# Side-chain substitutions in a nanobody against an eL8/eL30/eS12/Gadd45 domain protein

The starting design is a 124-residue nanobody (VHH) set against a helix and neighbouring loops of its target, a ribosomal protein eL8/eL30/eS12/Gadd45 domain-containing protein. All structures and outcomes here are computed predictions, untested by experiment.

Target sequence, possibly one domain of the protein: MDLKKIIKDAVRDDRAILGYDKTMKELKTKKPKMIIHANNLPKEKLENITHNSKLLGVDVKEYPDDNVNLGLFCGKPFSVSVLAIKGSEK

Starting design: QVQLVESGGGMVQPGGSLRLSCAASGFTVRDYYMSWVRRAPGKGPEWVSTIYPGTDKISYADSVKGRFTISRDNAKNTLYLQMNSLKPEDTALYYCTAFPPLLVGGDEPIYGYWGQGTQVTVSS

Residues are numbered sequentially along each chain, not by an antibody scheme. Of the binder's three variable loops, CDR1 and CDR2 face an acidic, polar patch, where Tyr33, Thr50 and Tyr52 form hydrogen bonds among target Asp65, Asp66 and Asn69.

CDR3 covers a more hydrophobic surface. Its Phe99 rests against target Val68, Leu72, Pro77 and Phe78, while its Ile110 and Gly112 pair backbone to backbone with target Ser79 and Pro77, respectively. The binder's framework adds packing through Pro45, Trp47 and Trp114. Each variant is built on, and compared with, the best design so far, called the baseline.

## Tyr52Lys

Is Tyr52Lys likely to make the binder stickier toward the target?

Prediction: No, likely unchanged.

In CDR2, Tyr52 lies against target Asp65 and hydrogen-bonds to it and to Asn69. Lysine instead forms salt bridges with target Asp65 and Asp66. Elsewhere, binder Asp107 pairs with target Lys45, but binder Glu108 loses its hydrogen bonds and Pro109 its packing. Gains and losses may cancel, and the baseline stays.

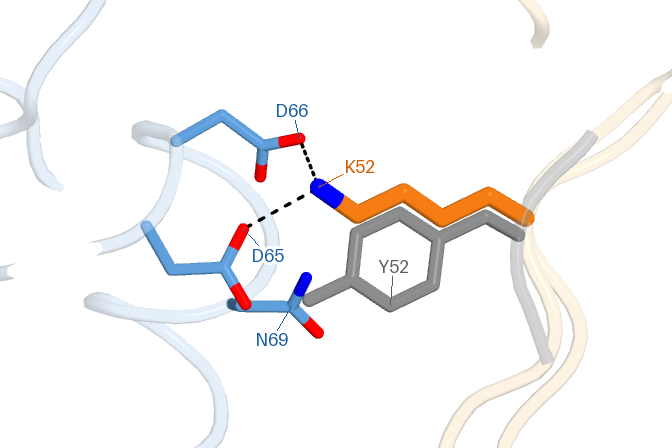
Tyr52Lys, with the old side chain in gray, the new one in orange, and target Asp65, Asp66 and Asn69 in blue. Only one of the repeated predictions is pictured each time, with dashes for its possible hydrogen bonds; the description keeps to bonds found in a majority of the models.

## Phe99Tyr

Claim: the Phe99Tyr variant is a better binder than the baseline. Agree or disagree?

Prediction: Disagree; it is expected to bind worse.

Tyrosine adds a hydroxyl to the CDR3 ring that sits among target Val68, Leu72, Pro77 and Phe78. The variant cannot be placed reliably on the target, so its contacts are unknown. A polar group plausibly fits poorly in these nonpolar surroundings, and Phe99 is kept.

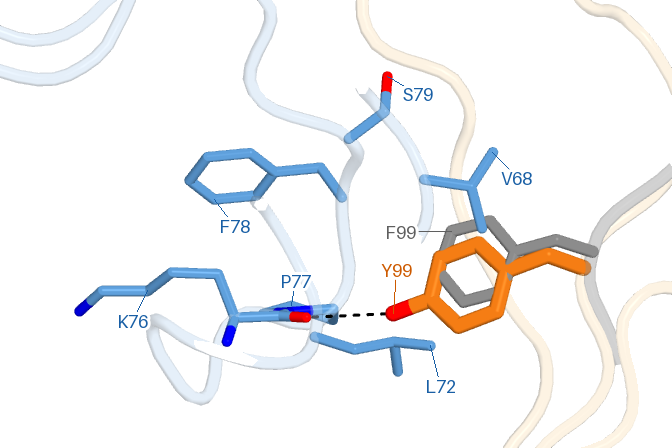
Phe99Tyr beside target Val68, Leu72, Pro77 and Phe78.

## Phe99Asp

Is the Phe99Asp variant a weaker or stronger partner for the target?

Prediction: Much weaker, it appears.

Aspartate replaces the same ring with a short, charged side chain, and no dependable binding arrangement emerges. It probably both forfeits hydrophobic packing and resists being stripped of water. The baseline is unchanged.

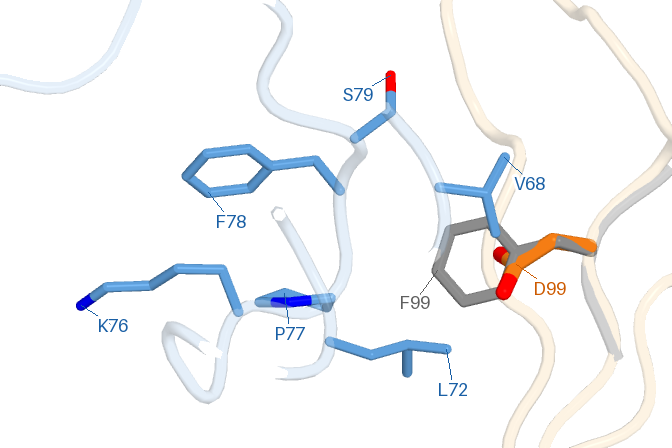
Phe99Asp laid onto the baseline's pose, with target Val68, Leu72, Pro77 and Phe78.

## Gly112Asn

Is Gly112Asn positive, negative, or null for affinity?

Prediction: Negative, most likely.

Gly112 in CDR3 makes a backbone hydrogen bond with target Pro77. With asparagine, the binder's placement becomes uncertain. Glycine allows close approach and backbone angles that other residues find costly, and either could matter here, so the loss is chemically plausible. Gly112 stays.

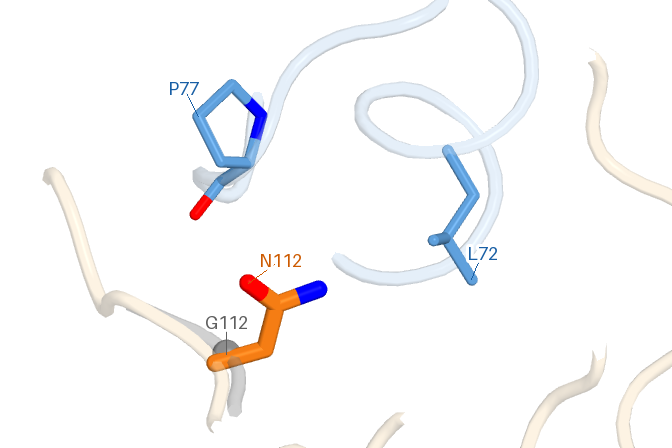
Gly112Asn near target Leu72 and Pro77.

## Gly112Gln

Is Gly112Gln likely to make the binder stickier toward the target?

Prediction: No, likely far less sticky.

Glutamine puts a longer side chain where the binder's backbone meets target Pro77. Again the complex is too uncertain to read, though the result fits a shortage of room. The substitution is dropped.

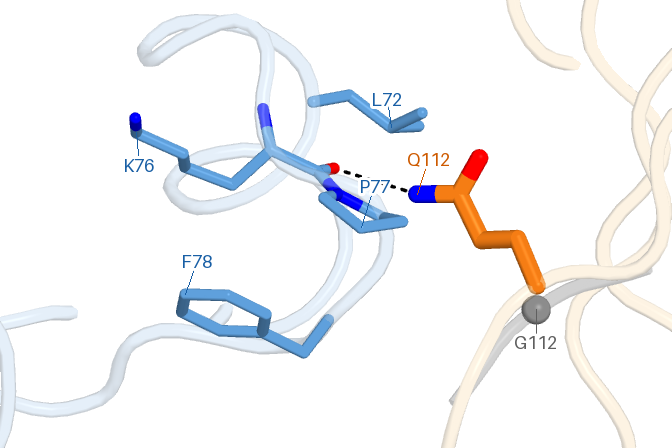
Gly112Gln with target Leu72, Lys76, Pro77 and Phe78.

## Tyr52Arg

Claim: the Tyr52Arg variant is a better binder than the baseline. Agree or disagree?

Prediction: Disagree; computed binding is about equal.

Arginine trades the tyrosine's contacts with target Asp65 and Asn69 for salt bridges with Asp65 and Asp66. Binder Ser59 gains a hydrogen bond to target Asp65, but binder Pro45 leaves target Gly75, and binder Glu108 loses its bonds to target Asn67 and Ser81. The matching charge seems to bring no net gain, and Tyr52 remains.

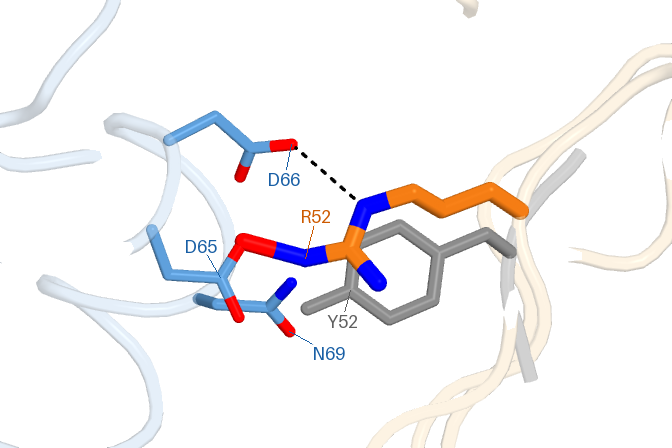
Tyr52Arg facing target Asp65, Asp66 and Asn69.

## Tyr33Phe

Is the Tyr33Phe variant a weaker or stronger partner for the target?

Prediction: Far weaker, it appears.

Tyr33 in CDR1 touches target Asp66 and Val68 and hydrogen-bonds to the aspartate. Phenylalanine lacks only the hydroxyl, yet the variant has no well-defined position on the target. This suggests that the site needs a hydrogen-bonding group. The baseline holds.

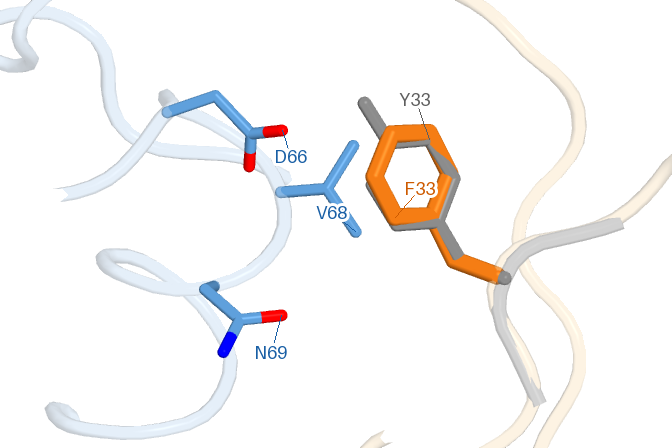
Tyr33Phe overlaid on the baseline's pose, near target Asp66, Val68 and Asn69.

## Ser35Leu + Thr50His

Is Ser35Leu + Thr50His positive, negative, or null for affinity?

Prediction: Strongly negative, most likely.

Ser35 in CDR1 only grazes target Leu72, while Thr50 in CDR2 sits against target Asn69 and hydrogen-bonds to it. The new contacts cannot be established. Both replacements are bulkier and may crowd the interface, but neither can be blamed individually, and neither is kept.

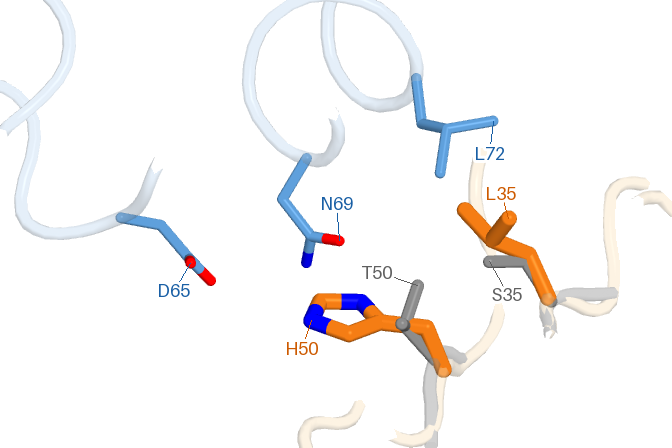
Ser35Leu + Thr50His laid onto the baseline's pose, with target Asp65, Asn69 and Leu72.

## Tyr33Trp + Phe99Ser

Is Tyr33Trp + Phe99Ser likely to make the binder stickier toward the target?

Prediction: No, likely much less sticky.

Tryptophan adds bulk and removes the hydroxyl facing target Asp66, while serine removes the ring that covers target Val68, Leu72, Pro77 and Phe78. No trustworthy structure results. Either change could be responsible, and both are discarded.

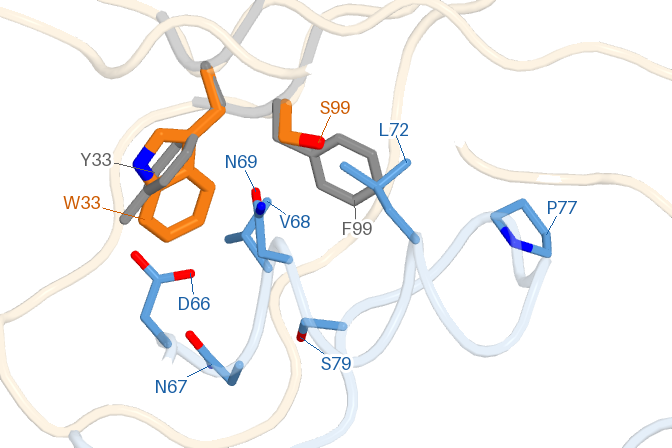
Tyr33Trp + Phe99Ser overlaid on the baseline's pose, with target Asp66, Val68, Asn69, Leu72 and Pro77.

## Ser59Arg

Claim: the Ser59Arg variant is a better binder than the baseline. Agree or disagree?

Prediction: Agree, it is expected to bind better.

Ser59 in CDR2 hardly reaches target Asp65 and Asn69. The longer, positive arginine forms a salt bridge with that aspartate, which seems to outweigh the loss of the hydrogen bonds from binder Thr50 and Tyr52 to target Asn69. Ser59Arg joins the baseline.

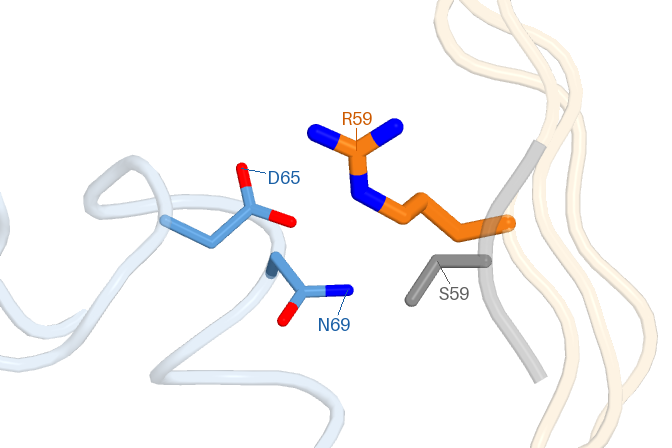
Ser59Arg beside target Asp65 and Asn69.

## Tyr33Gln + Ile58Thr

Is the Tyr33Gln + Ile58Thr variant a weaker or stronger partner for the target?

Prediction: Stronger, it appears.

Binder Gln33 gives up the ring's packing against target Asp66 but keeps the hydrogen bond, still touches Val68, and adds a bond to Asn69. Binder Thr50 and Tyr52 regain their bonds to target Asn69, while binder Phe99 slips off target Pro77. Position 58 in CDR2 has no lasting target contact before or after.

Glutamine's amide offers the hydrogen bonding that phenylalanine lacks, which may explain the contrast, but the credit cannot be divided between the paired substitutions. Both are carried forward.

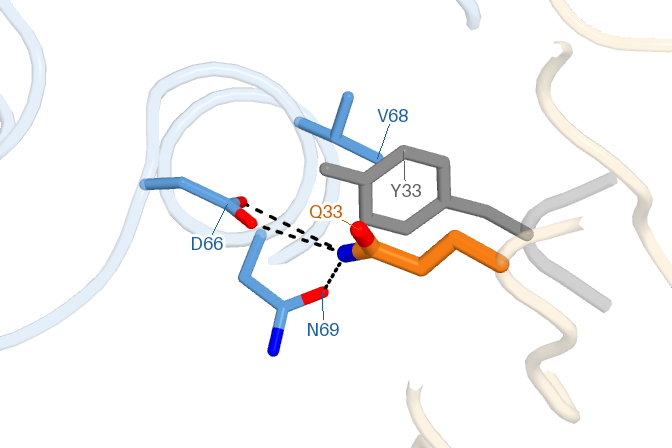
Tyr33Gln among target Asp66, Val68 and Asn69.

## Gly112Ile

Is Gly112Ile positive, negative, or null for affinity?

Prediction: Strongly negative, most likely.

Isoleucine brings a branched, nonpolar side chain to the backbone contact with target Pro77, and the binding geometry is left unresolved. Since polar and nonpolar replacements both fare poorly, space or backbone shape is the likelier constraint. Glycine is retained.

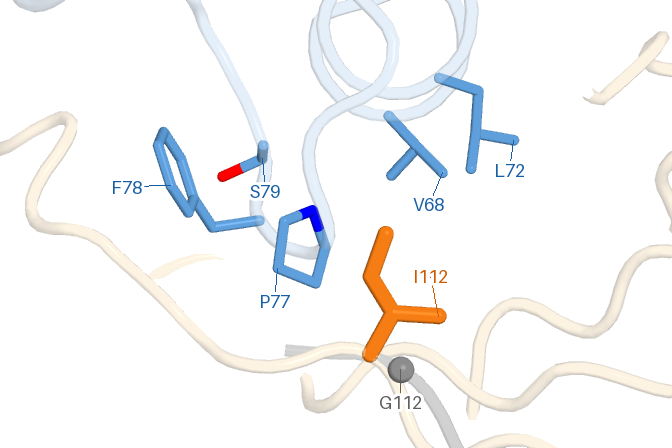
Gly112Ile with target Val68, Leu72, Pro77, Phe78 and Ser79.

## Arg59Trp

Is Arg59Trp likely to make the binder stickier toward the target?

Prediction: No, likely far less sticky.

In the current baseline, binder Arg59 forms a salt bridge with target Asp65 and a hydrogen bond to the backbone of target Pro64. The tryptophan variant finds no convincing fit, presumably because a rigid, neutral ring cannot stand in for a flexible positive group. Arg59 stays.

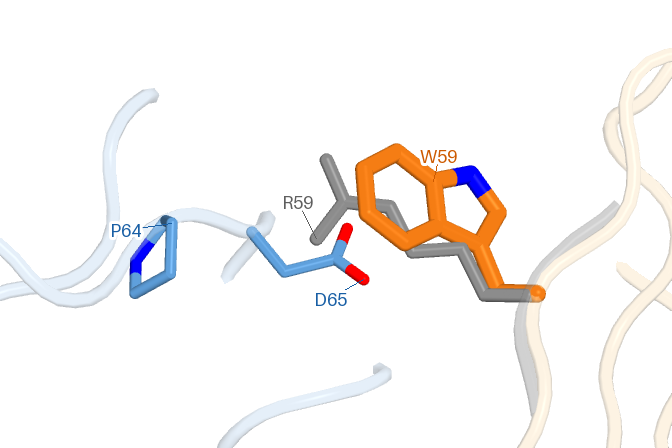
Arg59Trp laid onto the baseline's pose, beside target Pro64 and Asp65.

## Tyr111Ile

Claim: the Tyr111Ile variant is a better binder than the baseline. Agree or disagree?

Prediction: Disagree; modelled binding is worse.

Tyr111 in CDR3 lies against target Pro77 and Phe78, which isoleucine only brushes. Binder Trp114 also loses its packing against target Leu72. A broad aromatic ring seems to cover this surface better than a shorter aliphatic group, and Tyr111 is kept.

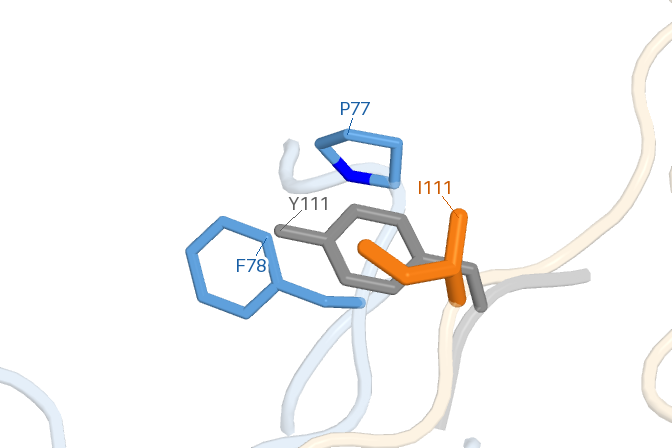
Tyr111Ile next to target Pro77 and Phe78.

## Tyr52Lys on the current baseline

Is the Tyr52Lys variant of this baseline a weaker or stronger partner for the target?

Prediction: Stronger, it appears.

Lysine again exchanges hydrogen bonds to target Asp65 and Asn69 for salt bridges with Asp65 and Asp66. Binder Thr97 now meets target Leu72, while binder Arg59 loses its bond to target Pro64.

The same salt bridges bring no gain in the starting design, so they alone do not explain the result. The changes at binder positions 33, 58 and 59 presumably provide a more favorable setting. Lys52 enters the baseline.

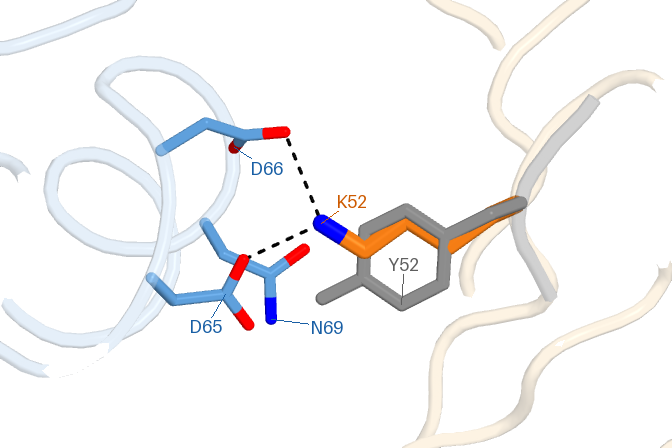
Tyr52Lys with target Asp65, Asp66 and Asn69.

## Ile110Ala

Is Ile110Ala positive, negative, or null for affinity?

Prediction: Null, most likely.

Ile110 in CDR3 holds target Ser79 through its backbone, and alanine preserves those hydrogen bonds, which may be why the smaller side chain is tolerated. Binder Leu103 gains a backbone bond to target Asn67, while binder Thr97 and Phe99 lose contact with target Leu72 and Phe78, respectively. The baseline keeps Ile110.

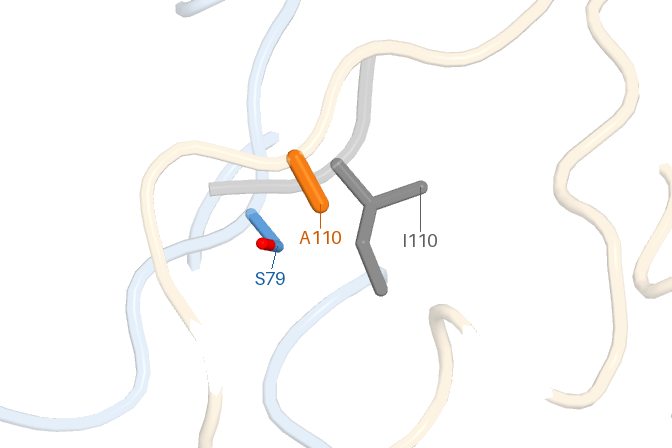
Ile110Ala beside target Ser79.

## Tyr33Gln + Tyr52Lys + Ile58Thr + Ser59Arg

The best design overall carries these four substitutions. It is predicted to bind far better than the starting design, with moderate confidence in the modelled interface.

Final design: QVQLVESGGGMVQPGGSLRLSCAASGFTVRDYQMSWVRRAPGKGPEWVSTIKPGTDKTRYADSVKGRFTISRDNAKNTLYLQMNSLKPEDTALYYCTAFPPLLVGGDEPIYGYWGQGTQVTVSS

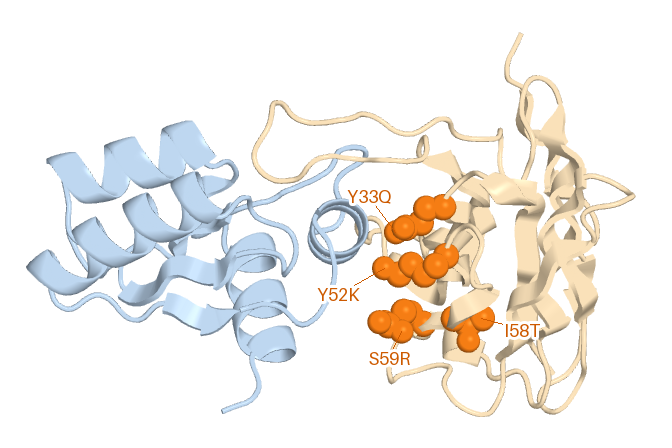
The whole final complex, with the target in pale blue, the binder in pale orange, and side chains that differ from the start as orange spheres.

## What this target wants from a binder

Opposite target Asp65 and Asp66, the predictions favor long, positive side chains: arginine at binder position 59 and, in the company of the other retained substitutions, lysine at 52. Nearby they favor hydrogen-bonding groups, with binder Gln33 and Thr50 engaging target Asn69.

Over target Val68, Leu72, Pro77 and Phe78, they favor the aromatic rings of binder Phe99 and Tyr111, flanked by framework Trp47 and Trp114, which are not varied here. Binder positions 110 and 112 contribute through their backbones; the first tolerates alanine, while the second does best as glycine.

The predictions argue against polar or charged groups at binder position 99, added side chains at 112, phenylalanine at 33, tryptophan at 59, isoleucine at 111, and enlarging 35 and 50 together.